The binder studied here, a nanobody, covers a mostly helical patch on a DsrE family protein, where charged side chains lie among hydrophobic ones. Every structure and outcome below comes from computation, not from measurement.

Target sequence: MEMKKTVFYIITGEMDRARMALMVARRSAEFKRFQDVKVILQGPSEKLLLDENPEIKDNIDFLIKNHNIDSACKFIAEQMNISDPIIKRGVELKPGGERLAALVNDDYVPLVF

Starting nanobody: QVQLVESGGGSVQAGGSLRLSCAASGSTSNLDDMGWYRQAPGKQRELVAAIDLGGSTNYADFVKGRFTISRDNAKNTVYLQMNSLKPEDTAVYYCKAVFVSFGPHFSEKDYWGQGTQVTVSS

Computed backbone of the complex, before any changes:
Amino acid sequence: MEMKKTVFYIITGEMDRARMALMVARRSAEFKRFQDVKVILQGPSEKLLLDENPEIKDNIDFLIKNHNIDSACKFIAEQMNISDPIIKRGVELKPGGERLAALVNDDYVPLVF
Amino acid sequence: QVQLVESGGGSVQAGGSLRLSCAASGSTSNLDDMGWYRQAPGKQRELVAAIDLGGSTNYADFVKGRFTISRDNAKNTVYLQMNSLKPEDTAVYYCKAVFVSFGPHFSEKDYWGQGTQVTVSS
């Protein structure tokens, strides 16, 4: 039985939940619990990409280095005036709903947070 | 505070075996995942094996079949049985434990051991 591919679709405005979802995604990728792990950040959770907390930065850096972050939502990043710092972190800004559909159509199992 | 102490490293000829141990001490009730990583000179640190509280294991592709990770939760100790060792396995092996807290805020922290040298001669 082959391991599943998964996408962590993180949209919550509750930041402790967003941080926990990010940790689960990072540990899942680090410990190879799935065939592939992708993360889409949409909504208030996009601020995680700018979080100065060292443990959050470490999770983000791991996920970027290993190509686990698919995208952050472009429209919301523009509304929040954080597009430039997200791009500087090395994260692509894309329409989040379109990216979710693309991954699900490519057999990624969506986990929504 | 958590301290991790590795033991069991050393020198062995190719084809030989070693068993690494990592004992956790201190505030160990919040430890979750534990694992072994290795770093050879000039290379990046890489996962070797990981084990969760329930005993589920994952292995890097390069060591699957030769190494076995296990843990004794009563002793807060994780083990790596290393068989059929190759010169390519020569590295410093590090124990890692993940601490997870649900205090006033969710937080997590990685603890690392000091490392133990494994040398495999041909």

Residues are numbered sequentially along each chain, not by an antibody scheme. At the start, the nanobody's CDR3 loop reaches target Met20, Met23 and Arg27, while residues from CDR1, CDR2 and the framework surround target Phe31. Each new design is built from, and compared with, the best so far, called the working design.

How would you rate N58S+V98E for predicted binding: helps, hurts, or neutral? It helps, and becomes the working design. In CDR3, Val98 only lies against target Arg27, whereas Glu98 forms salt bridges with both Arg26 and Arg27. Binder Asp32 and Asp33 also pair with Arg27, although binder Lys96 and Glu108 each lose a salt bridge. In CDR2, Ser58 stays against target Phe31 but lacks the hydrogen bond that Asn58 makes to the Lys32 backbone. An acid facing the arginines is a plausible source of the gain, though the two changes are not tested apart.

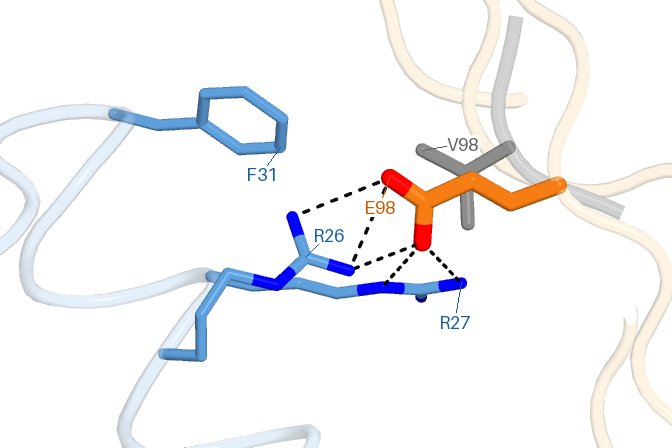
V98E beside target Arg26, Arg27 and Phe31, with the old side chain in gray, the new one in orange and target residues in blue. These views use one predicted model apiece and draw its polar contacts as dashes; a bond that most other predictions lack is treated as absent in the text.

Does S58D enhance predicted binding to the target? No, it reduces it, and Ser58 stays. The serine touches target Phe31, but the aspartate design cannot be placed reliably on the target. A negative charge may be unwelcome beside that ring and the acidic target Glu30.

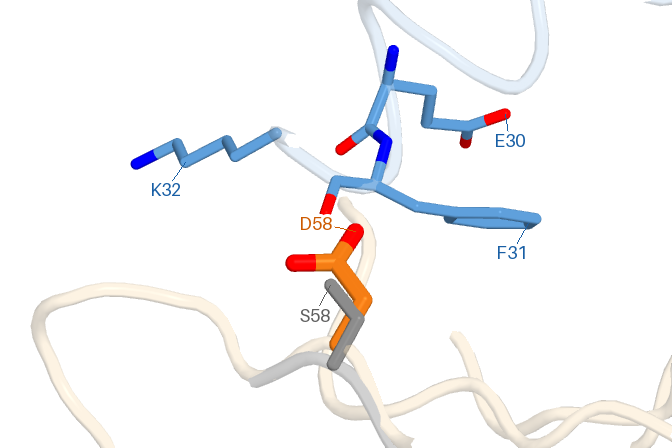
S58D, laid onto the earlier design's pose, near target Glu30, Phe31 and Lys32.

Could S58T+E98D give the target a stronger partner than the working design? No, a far weaker one is predicted, with no trustworthy binding arrangement, so both changes are dropped. Threonine adds a branch where binder Ser58 meets target Phe31. Aspartate keeps the charge of binder Glu98 but has less reach toward target Arg26 and Arg27. Either could be responsible, conservative as both look.

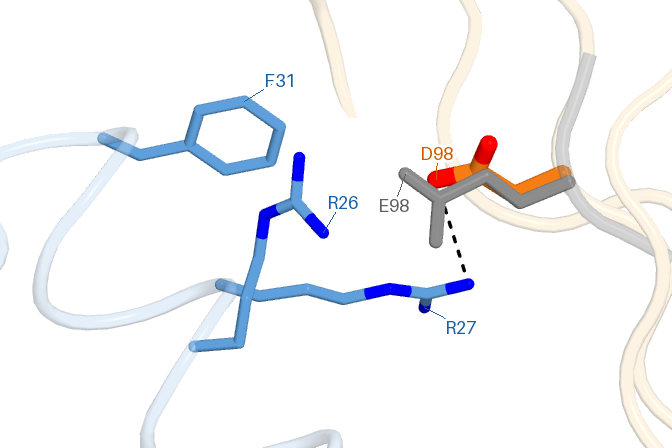
E98D with target Arg26, Arg27 and Phe31.

What would you expect D110N to do to the strength of binding, if anything? It is predicted to strengthen it, and is carried forward. Asp110, in CDR3, pairs with target Arg27 in the starting design, but in the working design it sits against target Glu55, acid beside acid. Asparagine keeps that contact and its backbone hydrogen bond while removing the like charge, which probably explains the gain. Elsewhere, binder Asp52 gains contact with target Phe31 and binder Ser58 bonds to the Glu30 backbone, while some polar links to target Glu30, Lys32 and Arg33 are lost.

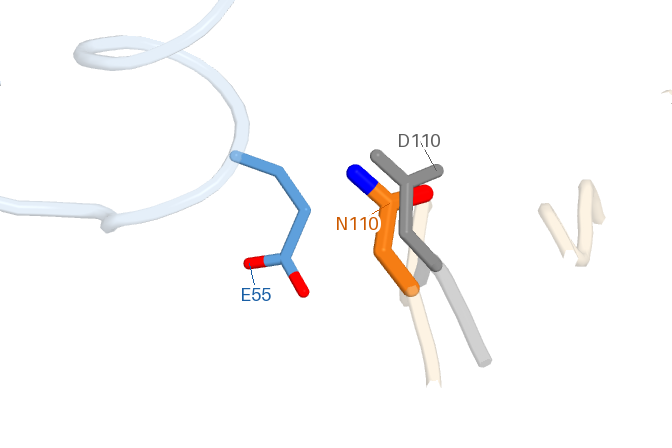
D110N next to target Glu55.

Might the D52E+S107F design be expected to bind more poorly? Yes, poorer binding is expected, and the working design stands. In CDR2, Glu52 touches target Phe31 and forms a salt bridge with Arg33, just as Asp52 does. Position 107, in CDR3, has no lasting contact as either serine or phenylalanine. Binder Glu108 loses touch with target Met23, but the contacts otherwise offer little explanation.

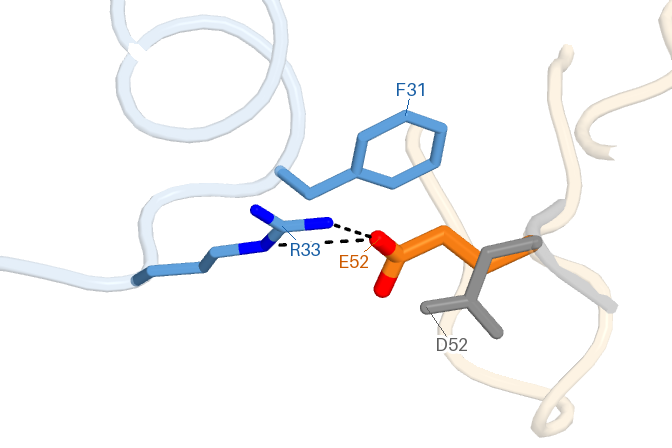
D52E with target Phe31 and Arg33.

In the prediction, does F106S help, hurt, or make no difference? It hurts greatly, so Phe106 is kept. This CDR3 ring lies across target Asp16, Arg19, Met20 and Met23, whereas serine merely grazes Asp16 and Met20. Methionines and the hydrocarbon stem of an arginine make a good bed for a flat ring, and a small polar side chain probably leaves that bed uncovered.

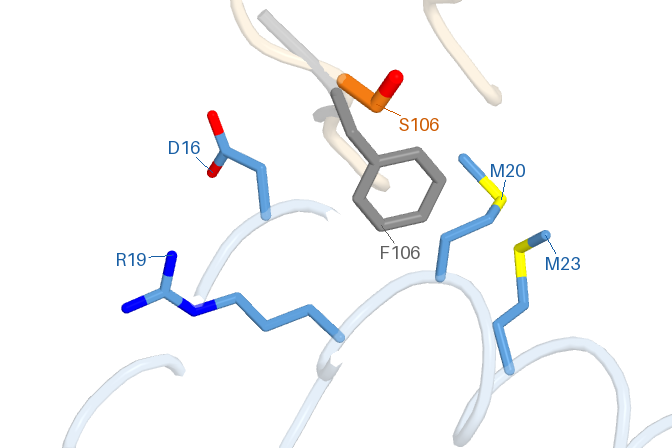
F106S facing target Asp16, Arg19, Met20 and Met23.

Is D33V+D52E+S56R+S107F predicted to enhance binding? Yes, and all four changes enter the working design. In CDR1, Val33 gives up the salt bridge from Asp33 to target Arg27 but still nestles against Arg27 and Phe31, a setting that suits a hydrophobic side chain. In CDR2, Ser56 only brushes target Phe31, while the longer Arg56 lies along Phe31 and Arg33 and hydrogen-bonds to the Lys32 backbone. Binder Glu52 keeps the contacts of Asp52, and Phe107 again has no regular partner. Binder Phe106 also gains a backbone hydrogen bond with target Asp16. Since D52E+S107F alone fares worse, the improvement seems to need D33V, S56R or both.

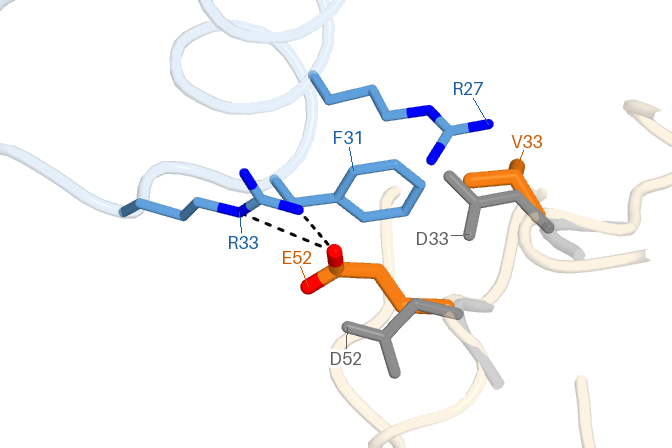
D33V and D52E among target Arg27, Phe31 and Arg33.

Would F106G+E108Y offer the target a stronger partner? No, a much weaker one is computed, and neither change is kept. In CDR3, Tyr108 retains the contact of Glu108 with target Glu55 and its hydrogen bond to Asn59, and also reaches Met23 and Ile56. Gly106, however, loses every stable contact the ring makes, and neighbouring His105 loses its hydrogen bond to target Asp16. Given the result for F106S, the missing ring is the likelier cause, and the value of Tyr108 remains unknown.

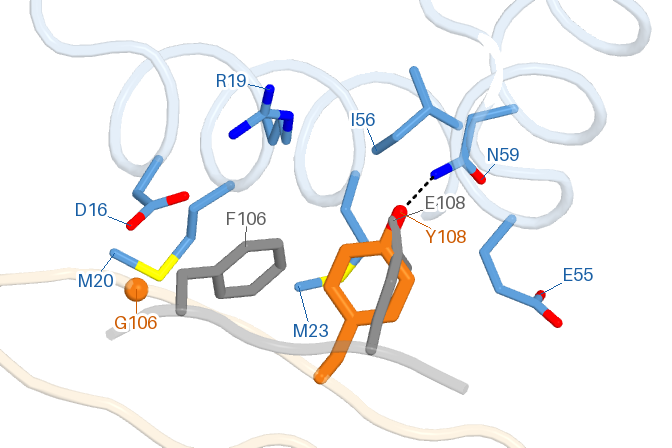
F106G and E108Y with target Asp16, Arg19, Met20, Met23, Glu55, Ile56 and Asn59.

What effect on binding would you expect from V33A+E52G+F102W+K109N? It is predicted to weaken it severely, and the set is discarded. The modelled complex is too uncertain to read, so only the old contacts can guide us. V33A and E52G trim two side chains that touch target Phe31, and the glycine also removes the acid that pairs with target Arg33. In CDR3, F102W enlarges a ring resting on target Met20, and K109N replaces a lysine that just skims target Glu55. Thinner cover around Phe31 is a reasonable suspect, but no single change can be blamed.

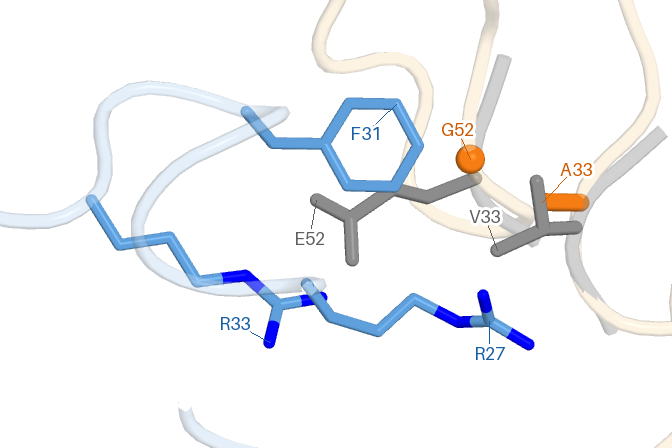
V33A and E52G near target Arg27, Phe31 and Arg33.

Should we expect S58L+E108V to bind more poorly? Yes, far more poorly, with no dependable model of the complex, so the working design is unchanged. Binder Ser58 sits against target Glu30 and Phe31 and hydrogen-bonds to the Glu30 backbone, while binder Glu108 touches target Glu55 and bonds to Asn59. Neither leucine nor valine can form a side-chain hydrogen bond, and leucine may also crowd the place that serine fills. Their separate effects are unknown.

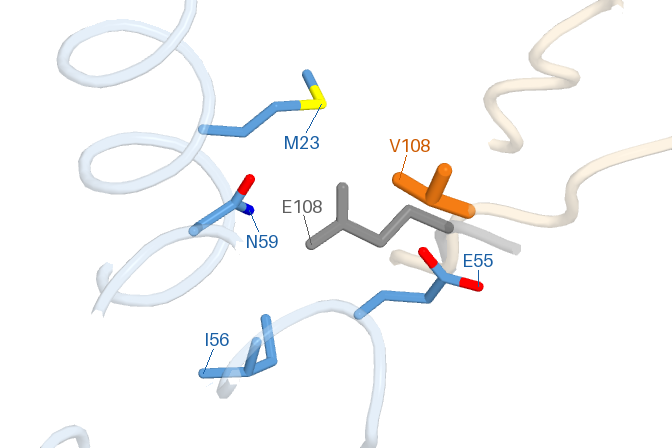
E108V with target Met23, Glu55, Ile56 and Asn59.

How does I51L+F106Y rate for predicted binding? It helps, and both changes are adopted. Tyr106 preserves the ring's contacts with target Asp16, Arg19, Met20 and Met23, along with the backbone hydrogen bond to Asp16. In CDR2, Ile51 has only a glancing contact with target Phe31, and Leu51 has none that persists. The framework engages more: Tyr37 and Gln44 hydrogen-bond to target Glu30 and Lys65 respectively, and Leu47 meets Phe31. Meanwhile, binder Arg56 stops lying against Phe31 and Ser58 lets go of Glu30. A small resettling of the binder may underlie the gain, which cannot be assigned to either change alone.

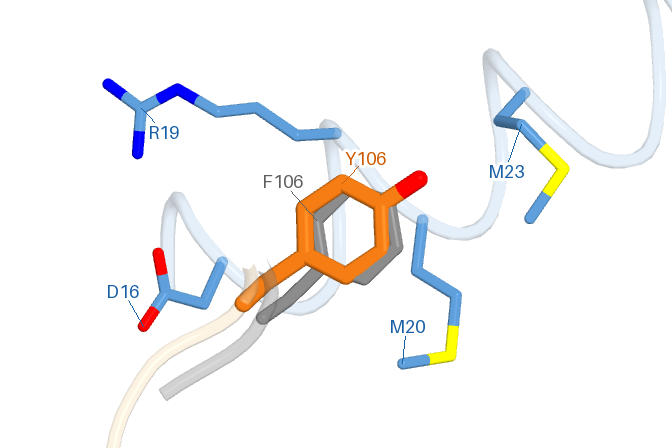
F106Y against target Asp16, Arg19, Met20 and Met23.

Does D32E enhance modelled binding? No, binding is essentially unaltered, and Asp32 remains. Both acids form a salt bridge from CDR1 to target Arg27, although the glutamate no longer lies snugly against it. This position appears to accept either length.

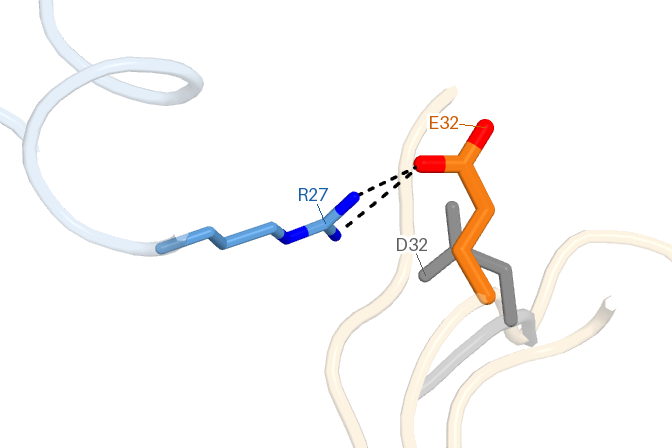
D32E beside target Arg27.

Could S101E+K109H make a stronger partner than the working design? No, an about equivalent one is predicted, so it is not taken up. In CDR3, neither Ser101 nor Glu101 engages the target consistently, and His109 loses only the faint touch of Lys109 on target Glu55. Binder Asn110 trades its backbone hydrogen bond with Glu55 for a side-chain one, and binder Tyr59 gains a backbone bond with target Lys32. Both changed positions seem peripheral.

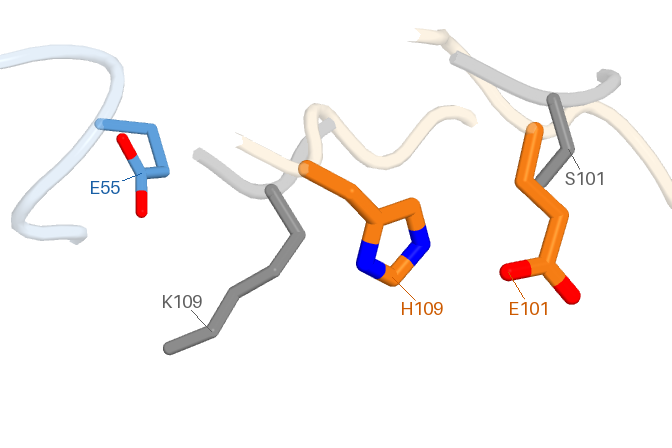
S101E and K109H, shown with target Glu55.

What, if anything, would you expect L31I+K109H to do to binding? Next to nothing, according to the prediction, and it is set aside. Position 31, in CDR1, makes no sustained contact as leucine or isoleucine. His109 again loses the light contact with target Glu55, with the same adjustments at binder Tyr59 and Asn110. Two similar results suggest that Lys109 contributes little.

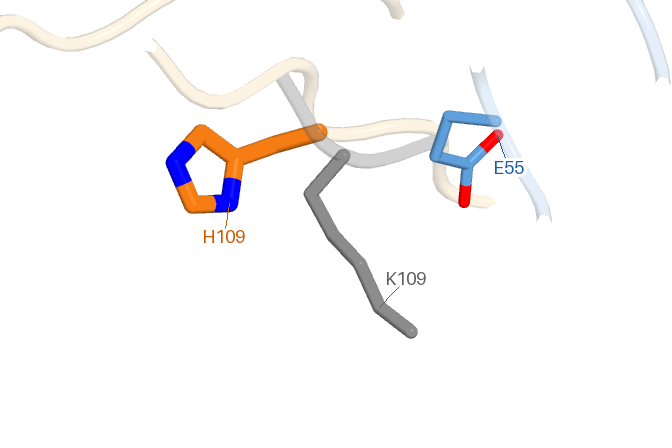
K109H near target Glu55.

Might Y106S be expected to bind the target more poorly? Yes, poorer binding is expected, and Tyr106 stays. Serine holds none of the ring's contacts with target Asp16, Arg19, Met20 and Met23, and binder Val33 slips off target Arg27. Binder Phe107 now meets target Met20, and binder Glu108 forms a salt bridge with Arg26. These new contacts may explain why the loss is milder than with F106S.

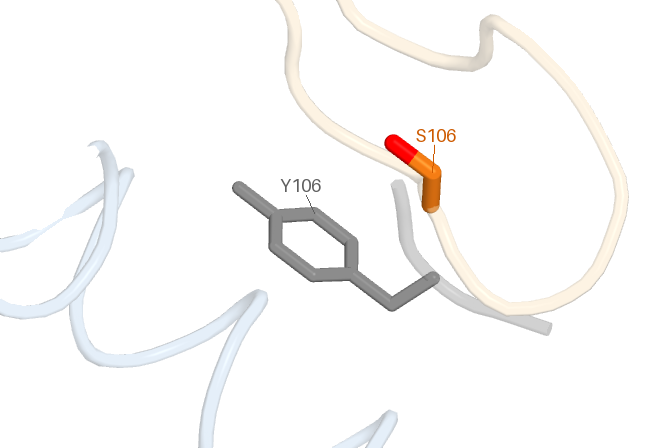
Y106S, with the old binder laid onto the new pose and no target residue close enough to draw.

Would D32Y+Y106I help, hurt, or leave predicted binding alone? It hurts greatly, and is not kept. Binder Tyr32 still touches target Arg27 but cannot form the salt bridge of Asp32. Binder Ile106 reaches target Asp16 and Met20, yet loses Arg19, Met23 and the backbone hydrogen bond. A branched hydrophobic side chain seems unable to span what the ring covers, though the lost charge pair may share the blame.

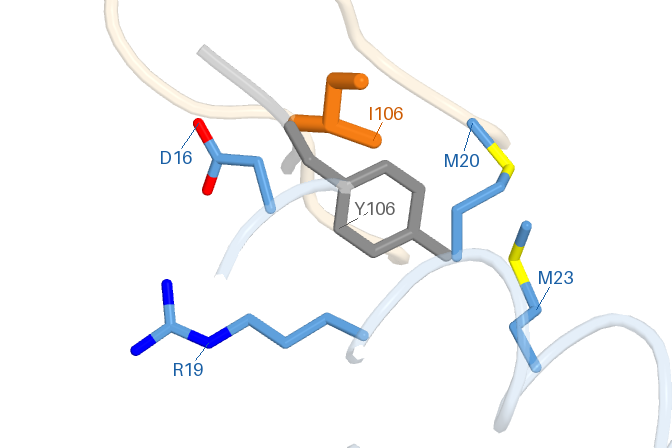
Y106I with target Asp16, Arg19, Met20 and Met23.

The best design overall is the working design reached with I51L+F106Y. It carries D33V+I51L+D52E+S56R+N58S+V98E+F106Y+S107F+D110N, and is predicted to bind far better than the starting nanobody, with a confidently modelled interface.

Final sequence: QVQLVESGGGSVQAGGSLRLSCAASGSTSNLDVMGWYRQAPGKQRELVAALELGGRTSYADFVKGRFTISRDNAKNTVYLQMNSLKPEDTAVYYCKAEFVSFGPHYFEKNYWGQGTQVTVSS

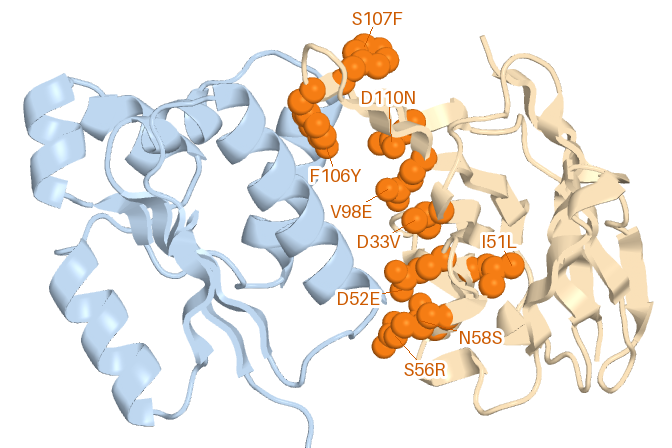
The whole final complex, with the target in pale blue, the binder in pale orange and side chains that differ from the start as orange spheres.

What does this target want from a binder? The predictions favor an aromatic ring, phenylalanine or tyrosine, at binder position 106, spread over target Asp16, Arg19, Met20 and Met23. They favor acids facing the target's arginines: Glu98 at Arg26 and Arg27, aspartate or glutamate at position 32 for Arg27, and an acid at position 52 for Arg33. Beside target Glu55, they prefer neutral asparagine to aspartate at binder position 110.

Around target Phe31, the favored arrangement has hydrophobic Val33, small polar Ser58, and long Arg56 reaching the target's backbone, although those three are introduced only alongside other changes. Binder positions 31, 101 and 109 appear tolerant of the substitutions tried.

The predictions most clearly disfavor giving up the ring at binder position 106 or placing aspartate at 58. Shortening Glu98, enlarging Ser58, putting valine at 108, removing the acid at 32, and trimming Val33 and Glu52 also call for caution, since each appears in a combination predicted to bind far worse.